# Fitting a nanobody to the strands and loops of CalA

The site on CalA, a secreted thaumatin-like protein from Aspergillaceae, mixes exposed hydrophobic side chains with acidic groups and open stretches of backbone. A binder has to cover the greasy parts without stripping water from polar groups that it cannot partner. All structures and binding outcomes here come from computation rather than experiment.

Target sequence: MLFNKIISLAATLATASALPFAPAPRSISGGVTLINNLSQDLYLWSVSGTASPMVTLPAGQSYQETWQINPTGGGISIKIGCSEDGSDVLQYEYTKVGDLLFWDMSSIDLSSGSPLVAAGFDVSIDDSSCDTVTCAPGDVNCSESYQYPDDHNTRACSSSAAYTLTLGTAN

Starting nanobody: EVQLVESGGGLVQPGRSLTLSCAASGFLSRIDVAGWYRQAPGKQRELVAAIGDTRTHYADSVKGRFTISRDNAKNSIYLQMNSLRPEDTALYYCAALRFHEPGAMYWGQGTQVTVSS

Co-folded model of the target and the binder:
Amino acid sequence: MLFNKIISLAATLATASALPFAPAPRSISGGVTLINNLSQDLYLWSVSGTASPMVTLPAGQSYQETWQINPTGGGISIKIGCSEDGSDVLQYEYTKVGDLLFWDMSSIDLSSGSPLVAAGFDVSIDDSSCDTVTCAPGDVNCSESYQYPDDHNTRACSSSAAYTLTLGTAN
Amino acid sequence: EVQLVESGGGLVQPGRSLTLSCAASGFLSRIDVAGWYRQAPGKQRELVAAIGDTRTHYADSVKGRFTISRDNAKNSIYLQMNSLRPEDTALYYCAALRFHEPGAMYWGQGTQVTVSS
């Protein structure tokens, strides 16, 4: 109530429209927050060589993960699908190397007809020196997300920063 | 399925230079993240340098003296080590990561660098 009055002041200047019903989730330093801004459920798998159990991410909710270590030394892929079968996925891929995080977005296993393509997505980081990703709604060939294995889209920034993957632009 | 072969280690005097090379074989596509790690006797393995597509990161102890580079056409990774010090003595390991198909880190067997008078 008290904390959100300043945020609500900006929202009341857009007063003819509905306000968000929940505050934005808190970011997490040394991890990633996935925000589902679609109007449907999403399904997640955090994969480190073996698939973790599926997590359902309801519309309007968020998921948080601190940087995990793949025991084989490889990377972690958070796979994001619009169905429970996991075959049509957007991926947030990362590996922590000391105080550095190497990361990317990958659309290689994502069909052009996916609701995630239609909704668009972005990665923002609470460190302004970091490169970010923005894939506009409907962009089936977003150059900032891997479309092919030979693309050059792996990024690096501080592993102590807070990363936010927003699925679906607010419209 | 992936083999990493380091070369270029040896015994050198303080202040001299060495170039380490790492050739990756068995890949049909490119390395996404590459790195050099080192392990001195009685110590834990530590990062020396890492390189993604273009961005590089160096441990504070080697910054300004060491340079990591890669040749994507040859799937090769290099470490130029200048102004070597006795505390750089270690077994140096090449490491490579592919995020796609599926994300695995591959390690070489290591090459010894010894810096002494």

Numbering runs sequentially along each chain, not by an antibody scheme. Each candidate replaces binder residues in the incumbent, the best design so far.

## 1. Positions 33, 57 and 97

The binder with tyrosine in place of Val33, valine in place of His57 and glutamine in place of Leu97 is predicted to underperform the starting design. Tyr33 reaches beyond target Phe102 to Thr95 and Val97, but Val57 cannot keep histidine's hydrogen bond to target Asp99. Gln97 trades packing against target Thr95 for a bond to the Gly75 backbone. The gains apparently do not cover the losses, and the start remains the incumbent.

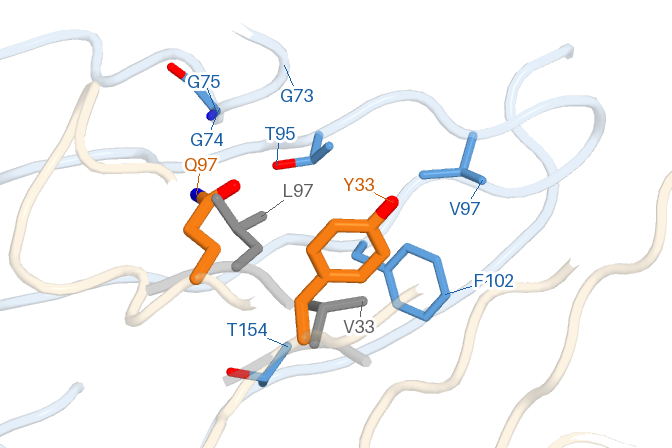
Gln97 and Tyr33 near target Gly75, Thr95 and Phe102, with old side chains gray, new ones orange and target residues blue. Each close-up shows one of several predicted models, with close polar atoms joined by dashes; the discussion ignores those that don't recur across predictions.

## 2. Positions 55 and 99

Leucine in place of Arg55 and tyrosine in place of Phe99 are predicted to reduce affinity sharply compared with the incumbent. Arg55 normally hydrogen-bonds to the backbone of target Ala156, while Phe99 lies across target Glu93, Tyr94, Thr95 and Phe102. The candidate has no reliable modelled placement, so disruption of these contacts is only an inference.

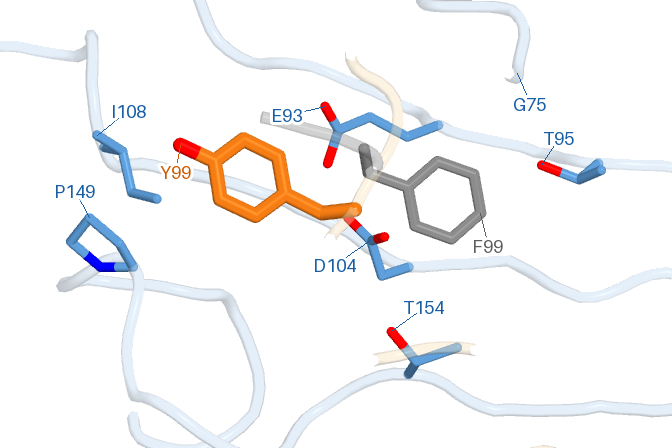
Tyrosine in place of Phe99, near target Glu93, Thr95 and Asp104.

## 3. Positions 29, 30 and 50

With methionine in place of Ser29, glutamate in place of Arg30 and aspartate in place of Ala50, predicted binding is far worse. No trustworthy complex emerges. In the incumbent, Ser29 has no steady partner, Arg30 meets target Asp150 and Ala50 meets target Phe102. New carboxylates would plausibly suit neither an acid nor a hydrophobic ring.

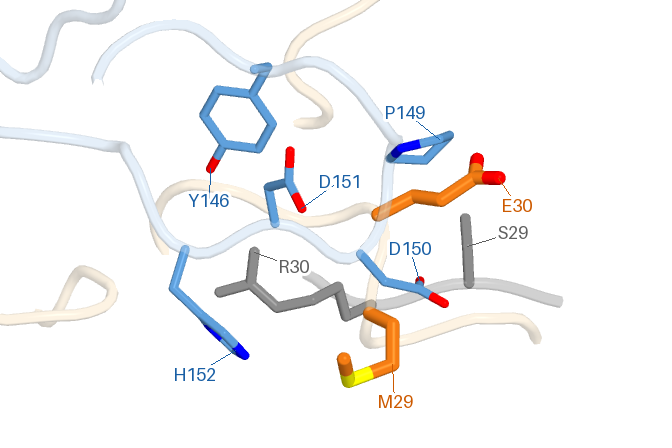
Glu30 and Met29, laid onto the incumbent's pose, near target Pro149 and Asp150.

## 4. Positions 50 and 97

Isoleucine in place of Ala50 and tyrosine in place of Leu97 leave the modelled hold much looser. Ile50 adds contact with target Leu100, but Tyr97 gives up leucine's fit against target Gly74, Gly75 and Thr95. Binder Leu47 and Phe99 also lose contacts, suggesting that the added bulk pries the surfaces apart.

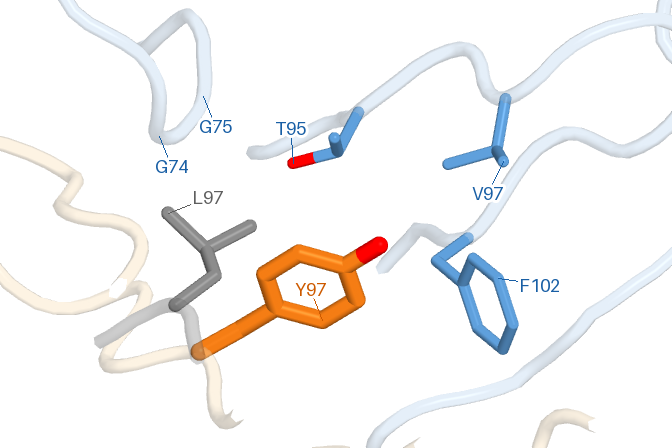
Tyrosine in place of Leu97, near target Gly74, Gly75 and Thr95.

## 5. Positions 51, 52 and 105

The binder with alanine in place of Ile51, isoleucine in place of Gly52 and valine in place of Met105 is expected to underperform the incumbent by far. Originally, positions 51 and 52 only graze target Phe102, and Met105 rests on target Gly73. Crowding or lost reach could matter, but the new arrangement is too uncertain to tell.

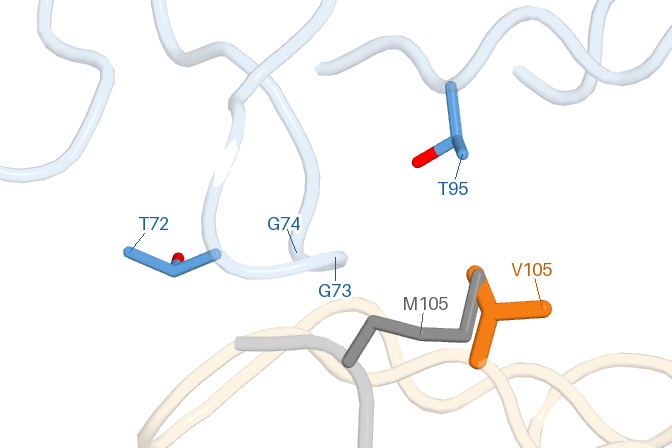
Valine in place of Met105, near target Gly73 and Gly74.

## 6. Positions 52, 100 and 105

Tryptophan in place of Gly52, valine in place of His100 and serine in place of Met105 are predicted to reduce affinity. Trp52 spreads over target Phe102, Arg155 and Ala156 and bonds to the Thr154 backbone. However, Val100 and Ser105 find no steady partners, the binder shifts, and its Arg55 and His57 lose their hydrogen bonds. A good local fit can coexist with a poorer overall one.

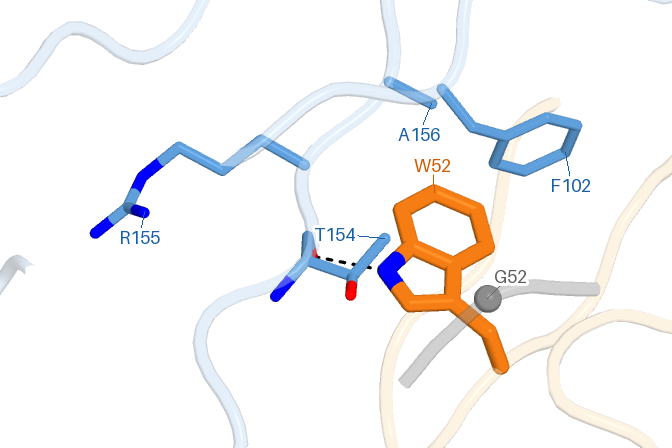
Tryptophan in place of Gly52, near target Phe102, Thr154 and Ala156.

## 7. Positions 30, 55 and 99

With lysine in place of Arg30 and tyrosine in place of both Arg55 and Phe99, computed binding is far worse. Lysine preserves the positive charge that faces target Asp150, which casts suspicion on the tyrosines, but there is no dependable structure to check.

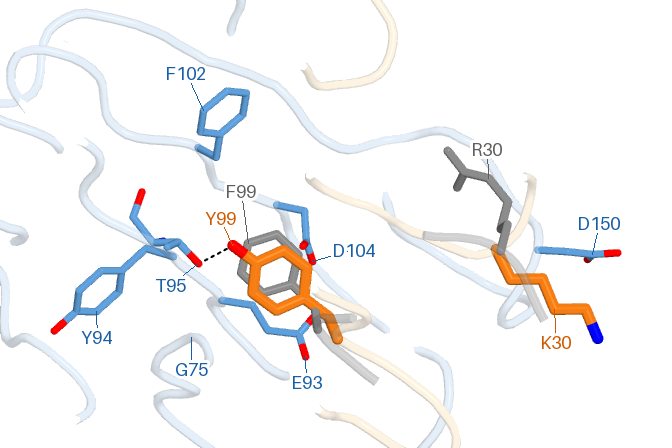
Tyr99 and Lys30, near target Glu93, Phe102 and Asp150.

## 8. Positions 55 and 99

Lysine in place of Arg55 and tyrosine in place of Phe99 leave the predicted hold looser. Lys55 still touches target Ala156 but loses the backbone bond. Tyr99 sits against target Glu93 and Asp104, away from Thr95 and Phe102, perhaps because its hydroxyl needs polar surroundings. Even conservative replacements can rearrange contacts.

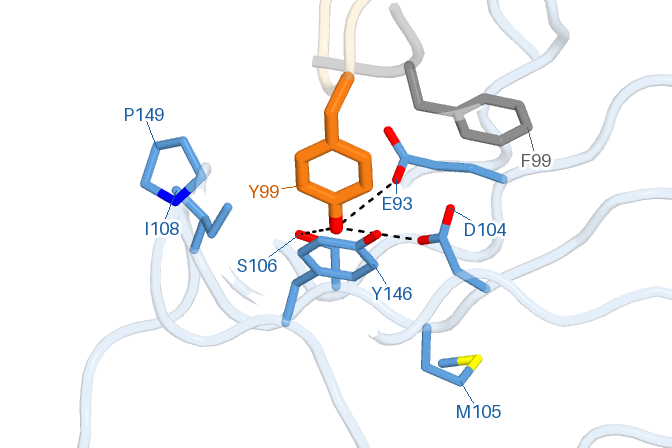
Tyrosine in place of Phe99, near target Glu93 and Asp104.

## 9. Positions 50, 52 and 97

The binder with tyrosine in place of Ala50, methionine in place of Gly52 and serine in place of Leu97 falls far short of the incumbent in predicted binding. Its placement is unresolved. Larger residues may crowd target Phe102, while serine offers little of leucine's packing surface.

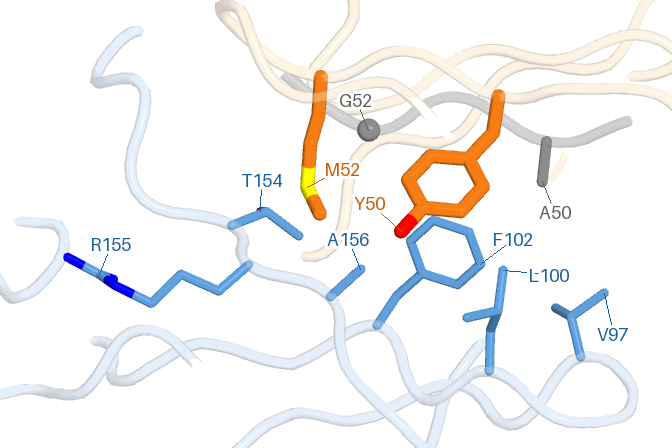
Tyr50 and Met52, near target Leu100, Phe102 and Thr154.

## 10. Positions 50 and 99

Threonine in place of both Ala50 and Phe99 is predicted to reduce affinity greatly. Both original residues touch target Phe102. With no credible complex, we can only infer that threonine is too bulky at one position, too small at the other, or too polar.

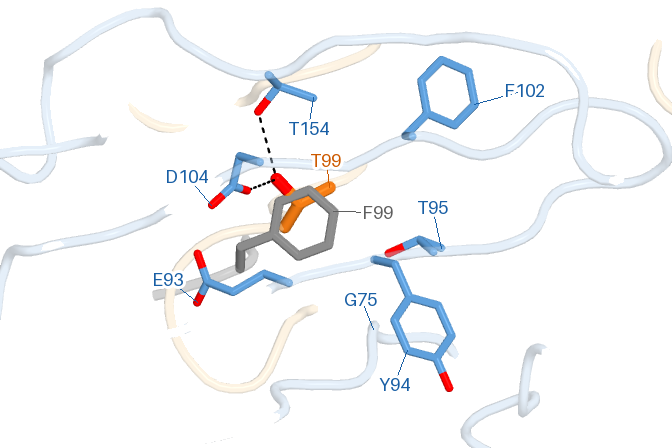
Threonine in place of Phe99, near target Tyr94, Thr95 and Phe102.

## 11. Positions 53, 55 and 100

With asparagine in place of Asp53, tyrosine in place of Arg55 and methionine in place of His100, expected binding is far worse. The old residues meet target His152, Ala156 and Glu93, respectively. Methionine cannot reproduce histidine's hydrogen bond to that glutamate, though the uncertain geometry leaves the cause open.

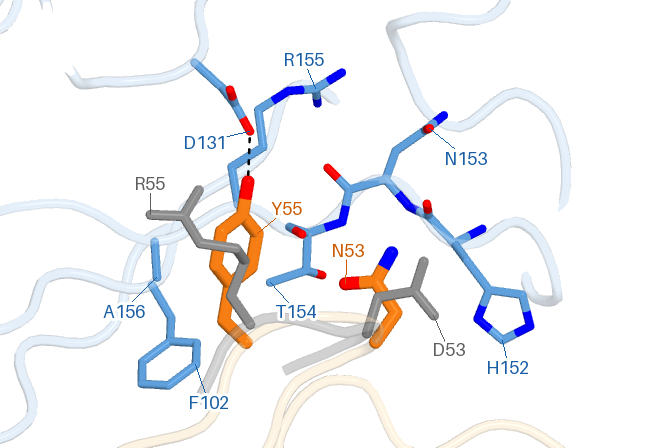
Tyr55 and Asn53, near target His152, Thr154 and Ala156.

## 12. Positions 97, 100 and 105

Tyrosine in place of both Leu97 and His100, with glycine in place of Met105, loosens the modelled hold. Tyr97 bonds to the backbone of target Gly73 but leaves Thr95. Tyr100 covers target Ile108 and Pro149 without bonding to Glu93, and Gly105 scarcely reaches the target. Binder Asp32 also comes close to target Asp104, a likely repulsion.

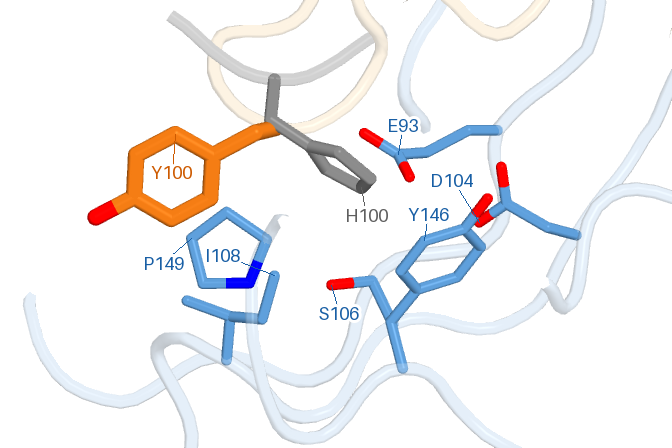
Tyrosine in place of His100, near target Glu93, Ile108 and Pro149.

## 13. Positions 30, 51 and 52

The binder with tyrosine in place of Arg30, leucine in place of Ile51 and alanine in place of Gly52 is predicted to underperform the incumbent. Position 30 moves from target Asp150 to Pro149, Leu51 makes no lasting contact, and Ala52 meets target Thr154. Binder Arg55 and His57 lose their hydrogen bonds, as in candidate 6, suggesting that a side chain at 52 displaces this loop.

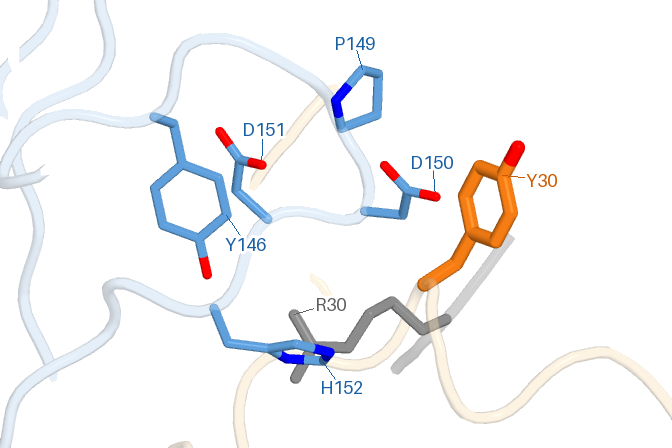
Tyrosine in place of Arg30, near target Pro149 and Asp150.

## 14. Positions 30 and 32

Tyrosine in place of Arg30 and asparagine in place of Asp32 are predicted to enhance affinity over the incumbent, which is still the starting design. Tyr30 covers both target Pro149 and Asp150. Where Asp32 only brushes the surface, Asn32 hydrogen-bonds to target Asp104, Tyr146 and Thr154. Binder Asp53 also gains bonds to the target backbone.

An amide can donate hydrogen bonds to an acid that aspartate would repel. That plausibly helps, although neither replacement is tested alone. Both carry forward in the new incumbent.

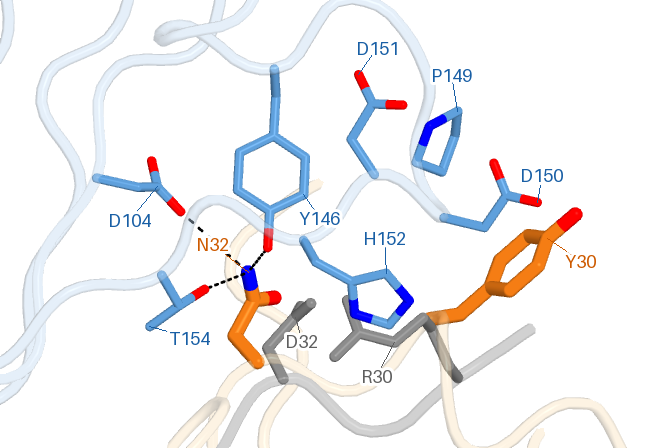
Tyr30 and Asn32, near target Asp104, Tyr146, Pro149 and Thr154.

## 15. Positions 29 and 53

With tyrosine in place of Ser29 and serine in place of Asp53, predicted binding is worse. Tyr29 settles against target Asp150, and binder Glu101 gains a salt bridge to target Lys79. Ser53 keeps the backbone bond to target Thr154 but loses His152 and Asn153, so it may be too short.

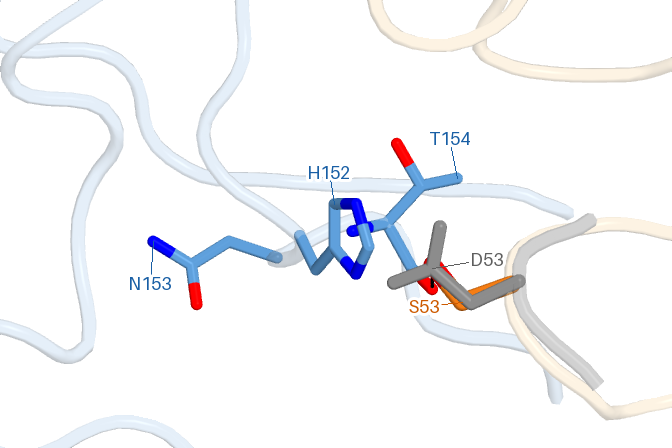
Serine in place of Asp53, near target His152, Asn153 and Thr154.

## 16. Positions 33, 53 and 55

Isoleucine in place of Val33, asparagine in place of Asp53 and valine in place of Arg55 leave the computed hold about as it was. Ile33 stays on target Phe102, though binder Ala50 loses that contact. Asn53 bonds to the target backbone at His152 instead of Asn153, keeping Thr154. Val55 touches target Ala156 without arginine's hydrogen bond. The incumbent stays.

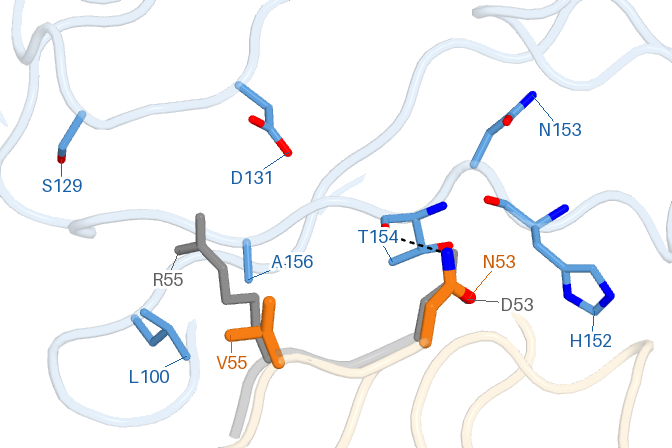
Asn53 and Val55, near target His152, Thr154 and Ala156.

## 17. Positions 53, 55 and 57

The binder with asparagine in place of Asp53, valine in place of Arg55 and tyrosine in place of His57 is predicted to outbind the incumbent. Asn53 and Val55 behave much as before, and binder Asn32 and Asn53 both lie against target Thr154. Tyr57 retains target Val97 and Gly98 but loses Leu100 and the Asp99 bond.

Comparison with candidate 16 points to Tyr57, to keeping Val33, or to both; the contacts do not clearly explain the gain. All three replacements are kept.

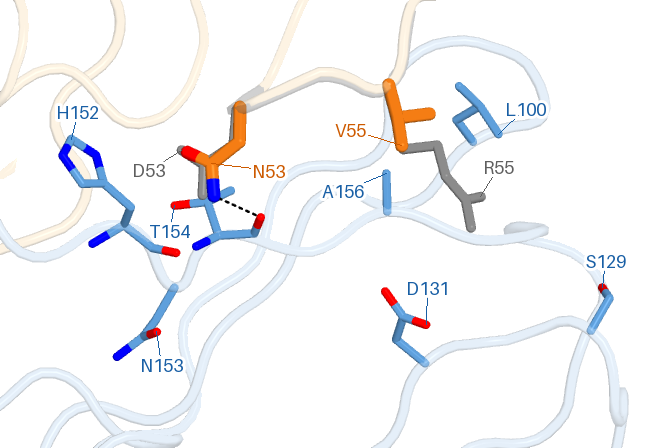
Asn53 and Val55, near target His152, Asn153, Thr154 and Ala156.

## What CalA wants from a binder

Candidate 17 is the best design overall, with predicted binding far better than the start's.

Final sequence: EVQLVESGGGLVQPGRSLTLSCAASGFLSYINVAGWYRQAPGKQRELVAAIGNTVTYYADSVKGRFTISRDNAKNSIYLQMNSLRPEDTALYYCAALRFHEPGAMYWGQGTQVTVSS

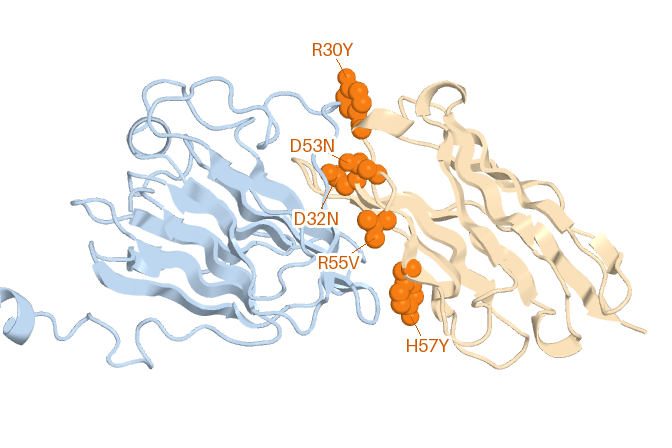
The final complex, with the target pale blue, the binder pale orange and side chains that differ from the start as orange spheres.

The predictions favor a closely fitted hydrophobic center. Binder Phe99 spans the target's strands, small Val33 and Ala50 meet target Phe102, and Leu47 meets target Val97. Binder Leu97 and Met105 cover the target's glycine-rich loop, while His100 rests on target Ile108 and Glu101 pairs with target Lys79.

Around this center they favor neutral hydrogen-bonding groups: Asn32 beside target Asp104, and Asn53 along the target backbone at His152 and Thr154. Tyrosines at binder positions 30 and 57 and a compact valine at 55 complete the packing.

They disfavor enlarging binder Ala50 or Gly52, facing the target's acids with more acids, and replacing binder Leu97, Phe99, His100 or Met105 with the residues tried. Because every candidate combines replacements, each of these preferences is an inference.